The binder covered a patch on sarcosine oxidase subunit gamma where the end of a helix and the loop following it lie beside a strand and its turn. Small and hydrophobic side chains share this surface with several charged ones.

Target sequence: MFQERHPLVGRELSVARRTSVAIRALDNCSRFNLRIAPSDLAAAAAAWGSDLPAAIGEATATSSGRLAACIGPDEWFLIAPLADQDAIETAFADLYATTIHSLVDVGHREVGIAIEGPEAAAALQSCIAAEVALMPVGSARRTIIDRVQIILFREAEDRFRIEVWHSFADHVWHLLAGICREFELGL

Starting design, a minibinder of 69 residues: MSIRQMLMRILERMLYAGEEHLFPILFEIMDLLDEDPNSPEARRLIEELARQTKDEYSREMAEAILRML

In silico complex, binder last:
């Protein structure tokens, strides 16, 4: 099985001290956009194999690497290990027999970037439209970095994940890398 | 709150209000103010943004920016 390459494969901030904030390109994964009526959320959660967040801005995560964000009134962003792709697609195909929904594979369109360290929130706030400091841990939201739409996850107090379209990933990476260097230099 | 921060808040509000068609105007305002903080064209575009948006928060913020220029 060939894993599709994305433009940031293997990147980590390769220079500079990492005392306050660092970034790393995440390994490829399965990604889906799910649209389903909120009244059918329990059925979607059964097909997904774990809980789905009920309110916009909430996210759920499992120890097995499944991550889900509610990003709209009938819209969820789903992340899973690549090995789970076929099982997820099969489960939602089976669900369609009883429950109308849309599951779109967007894994080829997105790249993940991890941002972490004691200054991660402050670093992100300089370039992100959302009020990053006010995001609860375990939440996620669609927002904008510079001029690019992203989904931002706050996975822990000092750890974030950005999901960004493939075509903008290099731009977003270089923007974030520049900000991290400024924090290392005390600027 | 700086004018840049106010423009970024408008940007996110417009995203959630379904007003992405206004993003080019907002980006042009940012570019013009980066080049010249007293740009009369930026003032005109902020006035236009305030007239076009249906989001009350964005309108009020744009009007606040105009008072700061």
């Amino acid at each position: 099985m060939f894993q599709e390459r994305h433009p940031l494969v293997g990147r980590e901030l390769s220079v500079a001290r990492r005392t306050s904030v660092a970034i790393r390109a995440l390994d490829n994964c399965s990604r889906f956009n799910l649209r389903i009526a909120p009244s059918d959320l329990a059925a979607a959660a059964a097909a997904w194999g774990s809980d789905l967040p009920a309110a916009i801005g909430e996210a759920t995560a499992t120890s097995s690497g499944r991550l889900a964000a509610c990003i709209g009134p009938d819209e969820w962003f789903l992340i899973a290990p690549l090995a789970d792709q076929d099982a997820i697609e099969t489960a939602f195909a089976d669900l369609y027999a009883t429950t109308i929904h849309s599951l779109v594979d967007v894994g080829h369109r997105e790249v993940g970037i991890a941002i972490e360290g004691p200054e991660a929130a402050a670093a992100l706030q300089s370039c992100i439209a959302a009020e990053v400091a006010l995001m609860p841990v375990g939440s996620a939201r669609r927002t904008i970095i510079d001029r690019v739409q992203i989904i931002l996850f706050r996975e822990a107090e000092d750890r974030f994940r950005i999901e960004v379209w493939h075509s903008f990933a290099d731009h977003v990476w270089h923007l974030l890398a520049g900000i991290c260097r400024e924090f290392e230099l005390g600027l | 709150m700086s004018i840049r921060q106010m423009l970024m808040r408008i940007l996110e509000r417009m995203l959630y209000a379904g007003e992405e068609h206004l993003f080019p105007i907002l980006f042009e305002i940012m570019d013009l103010l980066d080049e010249d903080p007293n740009s009369p064209e930026a003032r005109r575009l902020i006035e236009e943004l305030a007239r076009q948006t249906k989001d009350e928060y964005s309108r009020e913020m744009a009007e606040a920016i105009l008072r700061m220029l």

The binder's first helix lay against the target's Ala129 to Glu131 loop and the strand from Arg141 to Ile144, while its second helix reached the target's Ile144 and Arg147. All structures and effects on binding here were computed, and none was measured.

The first step, Glu12 to Ser in the binder's first helix, gave much lower predicted affinity than the starting design. Glu12 had formed a salt bridge with the target's Arg141, hydrogen-bonded to Thr143 and rested against Ala129 and Ala130. The variant could not be placed reliably, probably because serine has neither the charge nor the reach to span these partners.

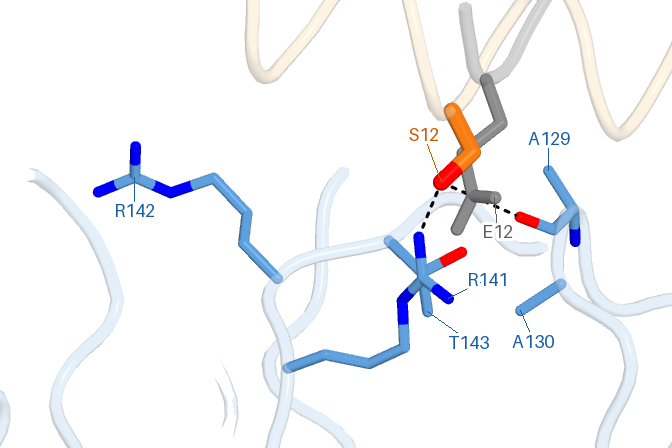
Glu12 to Ser near the target's Ala129, Arg141 and Thr143, with the old side chain gray, the new one orange and target residues blue. Only one of the repeated predictions is pictured each time, with dashes for its possible hydrogen bonds; only those that persist from model to model count as bonds in the text.

Arg9 to Lys, in the same helix, was expected to make a weaker binder. Arginine had both packed against the target's Glu131 and formed a salt bridge with it. Lysine kept the charge pairing but lost the packing, which may have been the cost in this setting.

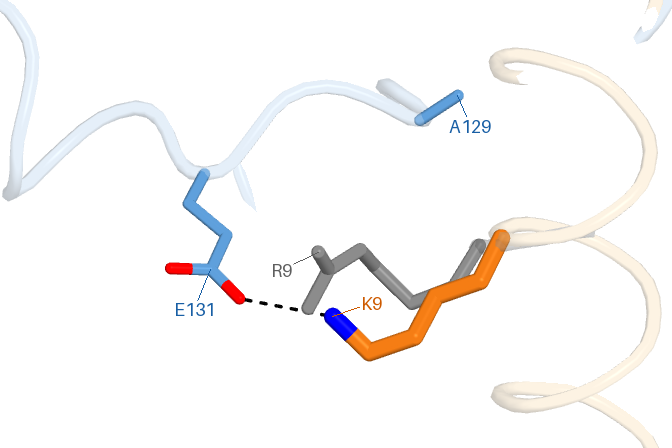
Arg9 to Lys beside the target's Ala129 and Glu131.

Arg9 to Tyr was also inferior by the score. Tyrosine offered the target's Glu131 a hydrogen bond in place of the salt bridge and packing, and a neutral partner presumably suited that carboxylate less well.

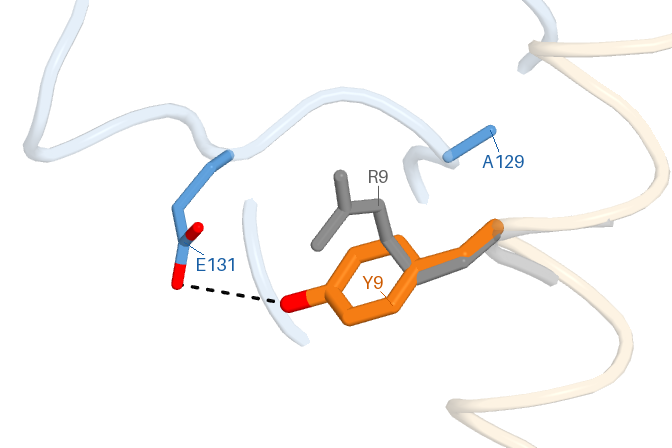
Arg9 to Tyr with the target's Ala129 and Glu131.

With Tyr16 to Arg, further along the first helix, predicted affinity fell sharply. The tyrosine had lain against the target's Arg142 and hydrogen-bonded to its backbone. No dependable complex emerged for the variant. A likely reason is that it exchanged an aromatic ring, a good partner for arginine, for a positive charge next to both Arg141 and Arg142.

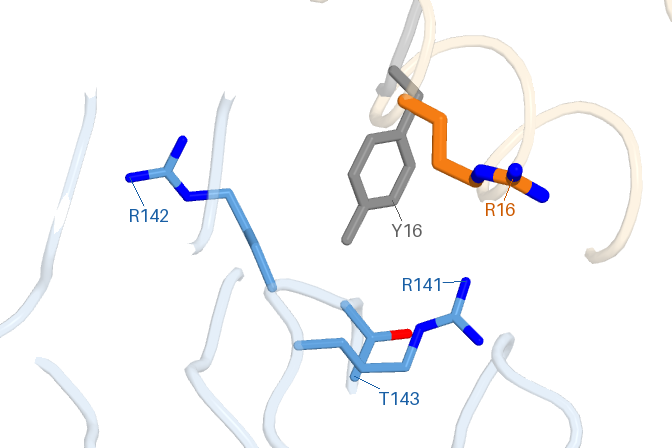
Tyr16 to Arg alongside the target's Arg141, Arg142 and Thr143.

Leu11 to Arg was expected to reduce affinity greatly. This first-helix leucine had packed against the target's Ile144, and with arginine the binder's position became uncertain. A charged group was probably a poor cover for that hydrophobic side chain, especially with the target's Arg147 nearby.

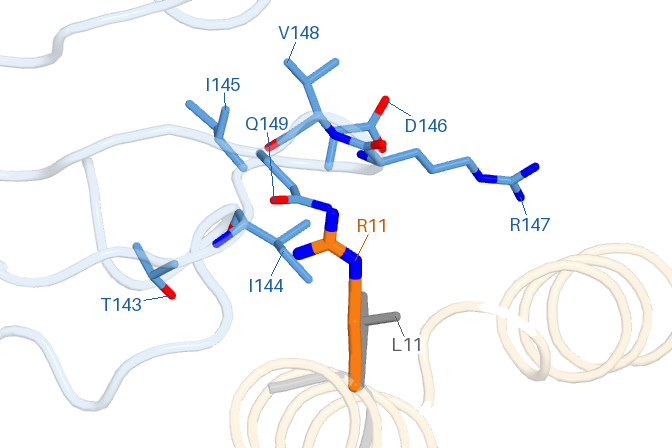
Leu11 to Arg, laid onto the earlier design's pose, near the target's Ile144, Asp146 and Arg147.

Leu15 to Glu, one helical turn on, was far inferior by the score. Leucine had nestled among the target's Arg142, Thr143, Ile144 and Gln149, whereas the variant had no convincing bound arrangement. Despite the neighboring arginine, the site seemed to call for leucine's close, nonpolar fit.

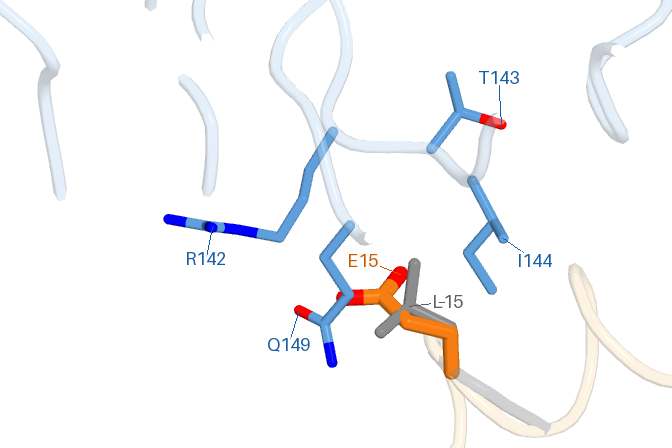
Leu15 to Glu, laid onto the earlier design's pose, among the target's Arg142, Thr143, Ile144 and Gln149.

In the second helix, Asp31 to Ala lowered predicted affinity. Aspartate had formed a salt bridge with the target's Arg147, which alanine only grazed. The lost charge pair was the natural explanation, and the starting design remained the best design so far.

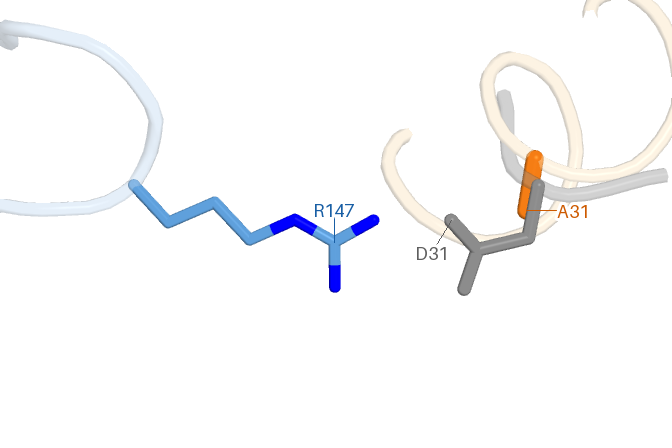
Asp31 to Ala opposite the target's Arg147.

Leu11 to Met was expected to make a stronger binder, and it was carried forward. Methionine kept leucine's contact with the target's Ile144 and also packed against Arg147, suggesting that a longer, flexible side chain helped here provided it stayed nonpolar.

The surroundings shifted too. The binder's Met8 gained packing on the target's Cys127 and its Met30 on Arg147, while its Arg4 came close to the like charge of Arg147. The binder's Leu15 drew away from Thr143 and Ile144, and its Phe23 from Ile144, so the predicted gain may have reflected the whole rearrangement.

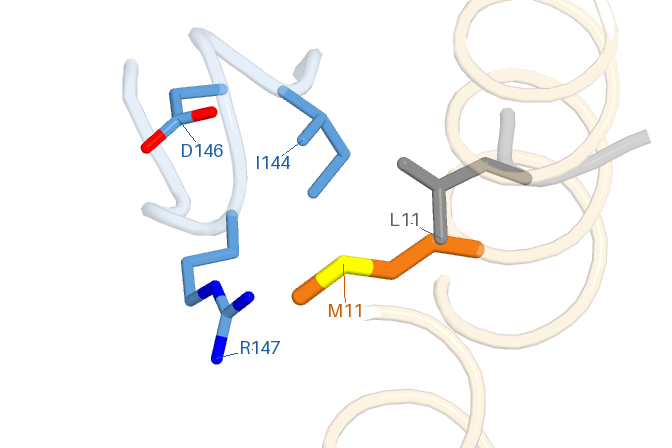
Leu11 to Met with the target's Ile144, Asp146 and Arg147.

Phe23 to Leu, in the second helix of this new design, gave much lower predicted affinity. Phenylalanine had by then only brushed the target's Gln149, while leucine packed against Ile144. The binder's Met8 also gained contact with Ile128, and its Leu15 with Thr143 and Ile144. On the other side, the binder's Arg4 lost a salt bridge to the target's Asp146, along with its unfavorable approach to Arg147, and Met8 left Asp146. These mixed changes did not readily explain so large a drop; the ring may have helped hold the binder's helices in register.

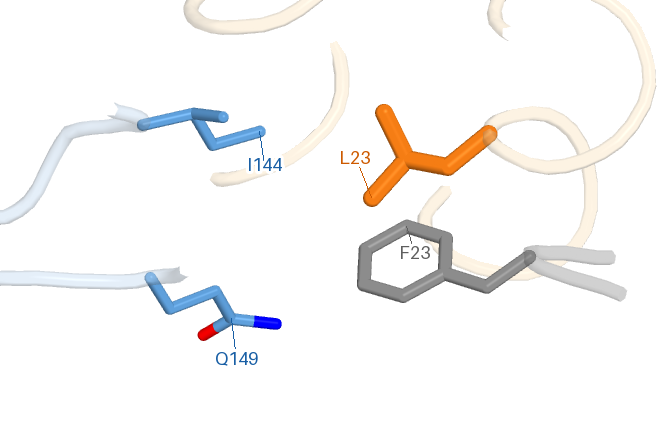
Phe23 to Leu near the target's Ile144 and Gln149.

Met8 to Phe was expected to make a far weaker binder than the best design so far. From the first helix, methionine had fitted against the target's Cys127, Ala129 and Asp146. The variant could not be docked with any certainty, perhaps because a broad, rigid ring could not follow a surface that the flexible chain had accommodated.

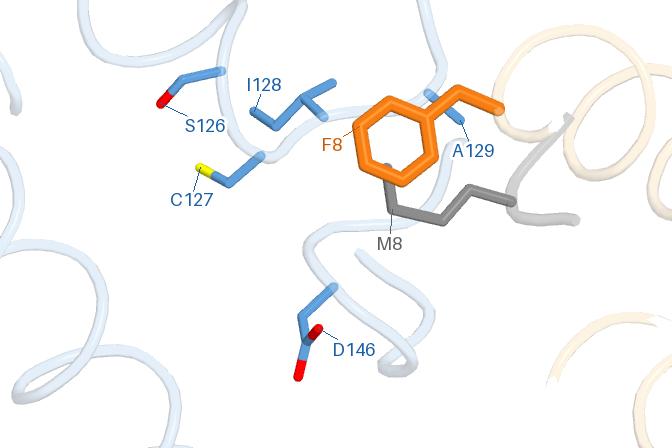
Met8 to Phe by the target's Cys127, Ile128, Ala129 and Asp146.

Gln5 to Met, near the start of the first helix, was superior by the score and joined Met11 in the best design so far. Glutamine had made only glancing contact with the target's Gln125. Methionine packed against Cys127, and the binder's Met8 gained contacts with Ile128 and Ile145. Replacing the polar amide appeared to extend the hydrophobic part of the interface.

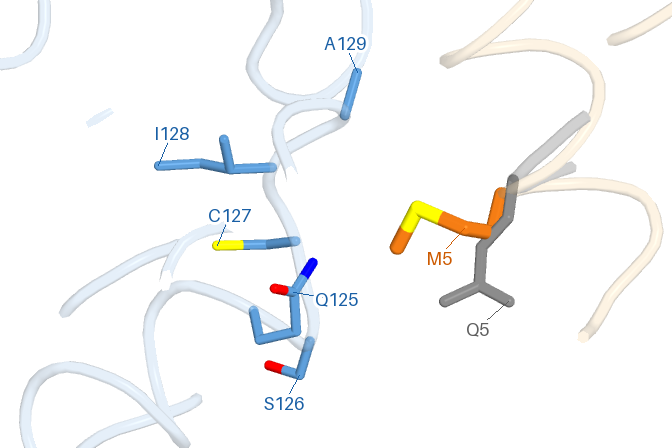
Gln5 to Met beside the target's Gln125, Cys127 and Ile128.

For Leu15 to Met, predicted affinity was much lower. Leucine had been resting on the target's Arg142 and Gln149, and methionine left the complex without a trustworthy model. Since both a charged and a nonpolar replacement had fared badly, leucine's branched shape probably mattered, beyond its hydrophobicity.

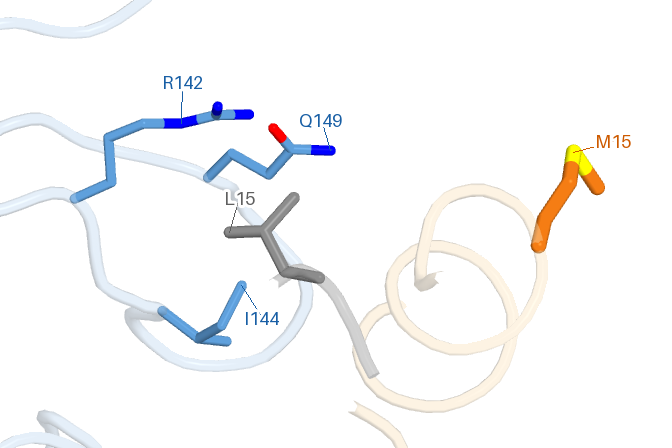
Leu15 to Met, laid onto the earlier design's pose, with the target's Arg142, Ile144 and Gln149.

Arg9 to Lys, now made alongside Met5 and Met11, was expected to enhance affinity and was kept. In this background arginine and lysine made the same contacts: a salt bridge with the target's Glu131, packing on Ala129 and a hydrogen bond to the Ala129 backbone. Those contacts did not explain the gain. Lysine no longer gave up any packing, however, which may be why a mutation that had scored worse in the starting design was favored here.

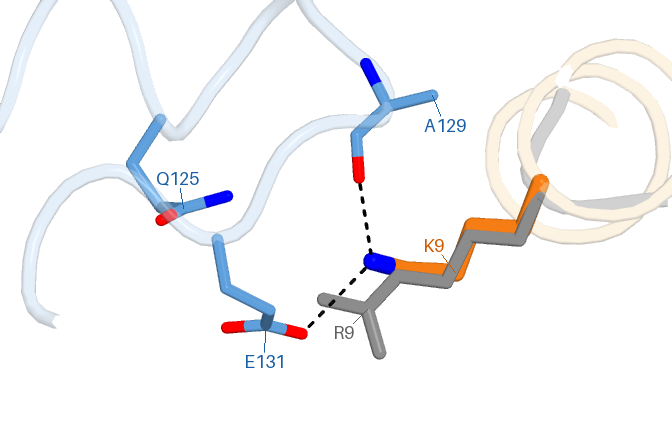
Arg9 to Lys near the target's Gln125, Ala129 and Glu131.

Glu12 to Asp was inferior by the score to the best design so far. Aspartate preserved the salt bridge with the target's Arg141, the hydrogen bond to Thr143 and the packing on Ala129 and Thr143. The binder's Leu15 even gained contact with Thr143 and Ile144, and its Phe23 with Gln149. No lost contact accounted for the result, though the shorter side chain may have reached its partners with poorer geometry.

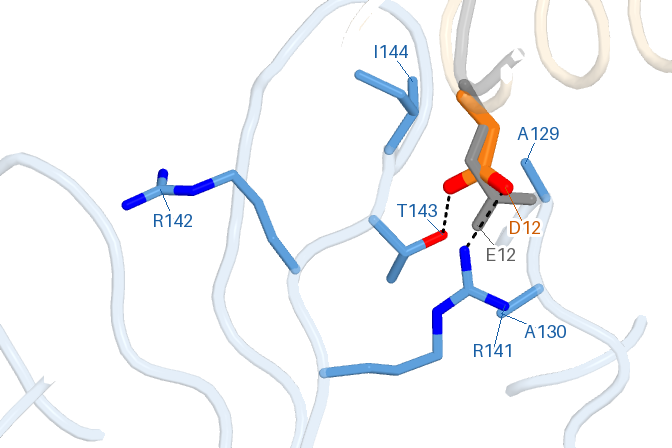
Glu12 to Asp with the target's Ala129, Arg141, Thr143 and Ile144.

Met30 to Phe, in the second helix, left predicted affinity essentially unchanged. Both side chains packed against the target's Arg147, and a new salt bridge from the binder's Asp34 to that arginine brought no evident net benefit. Methionine was retained.

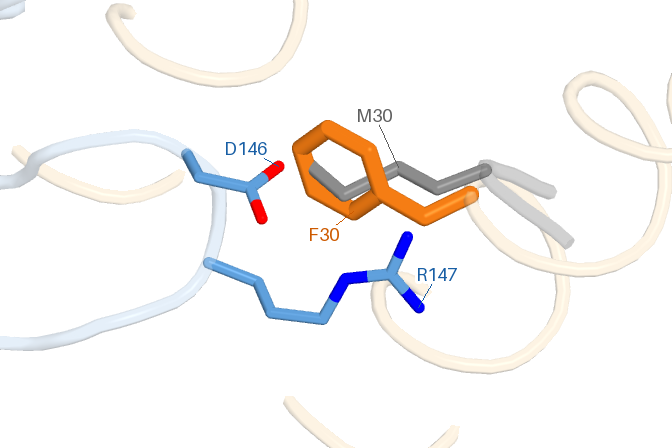
Met30 to Phe beside the target's Asp146 and Arg147.

The best design overall carried Gln5 to Met, Arg9 to Lys and Leu11 to Met. It was expected to be a much stronger binder than the starting design, and its interface was modelled with confidence.

Final design: MSIRMMLMKIMERMLYAGEEHLFPILFEIMDLLDEDPNSPEARRLIEELARQTKDEYSREMAEAILRML

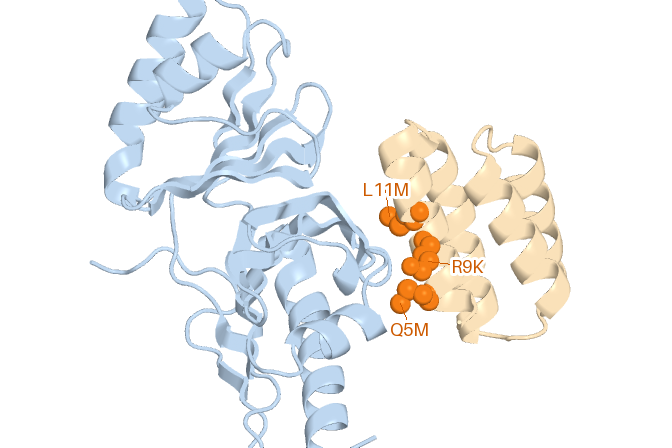
The whole final complex, with the target pale blue, the binder pale orange and the side chains that differ from the start as orange spheres.

Taken together, the predictions favored a first helix with flexible, nonpolar side chains at binder positions 5, 8 and 11, where methionines covered the target's Cys127, Ile128, Ile144 and Ile145. They also favored a full-length glutamate at 12 for the target's Arg141 and Thr143, leucine at 15 against Arg142 and Gln149, and tyrosine at 16 against Arg142. Position 9 did best with a positive charge facing the target's Glu131, the choice of lysine or arginine depending on the surrounding mutations.

In the second helix, the models preferred an acid at 31 for the target's Arg147, accepted methionine or phenylalanine at 30, and favored keeping Phe23 despite its slight direct contact. They argued against arginine at 11 or 16, a bulky ring at 8, a shorter side chain at 12, a neutral replacement at 9 or 31, and even a seemingly mild substitution of Leu15 or Phe23.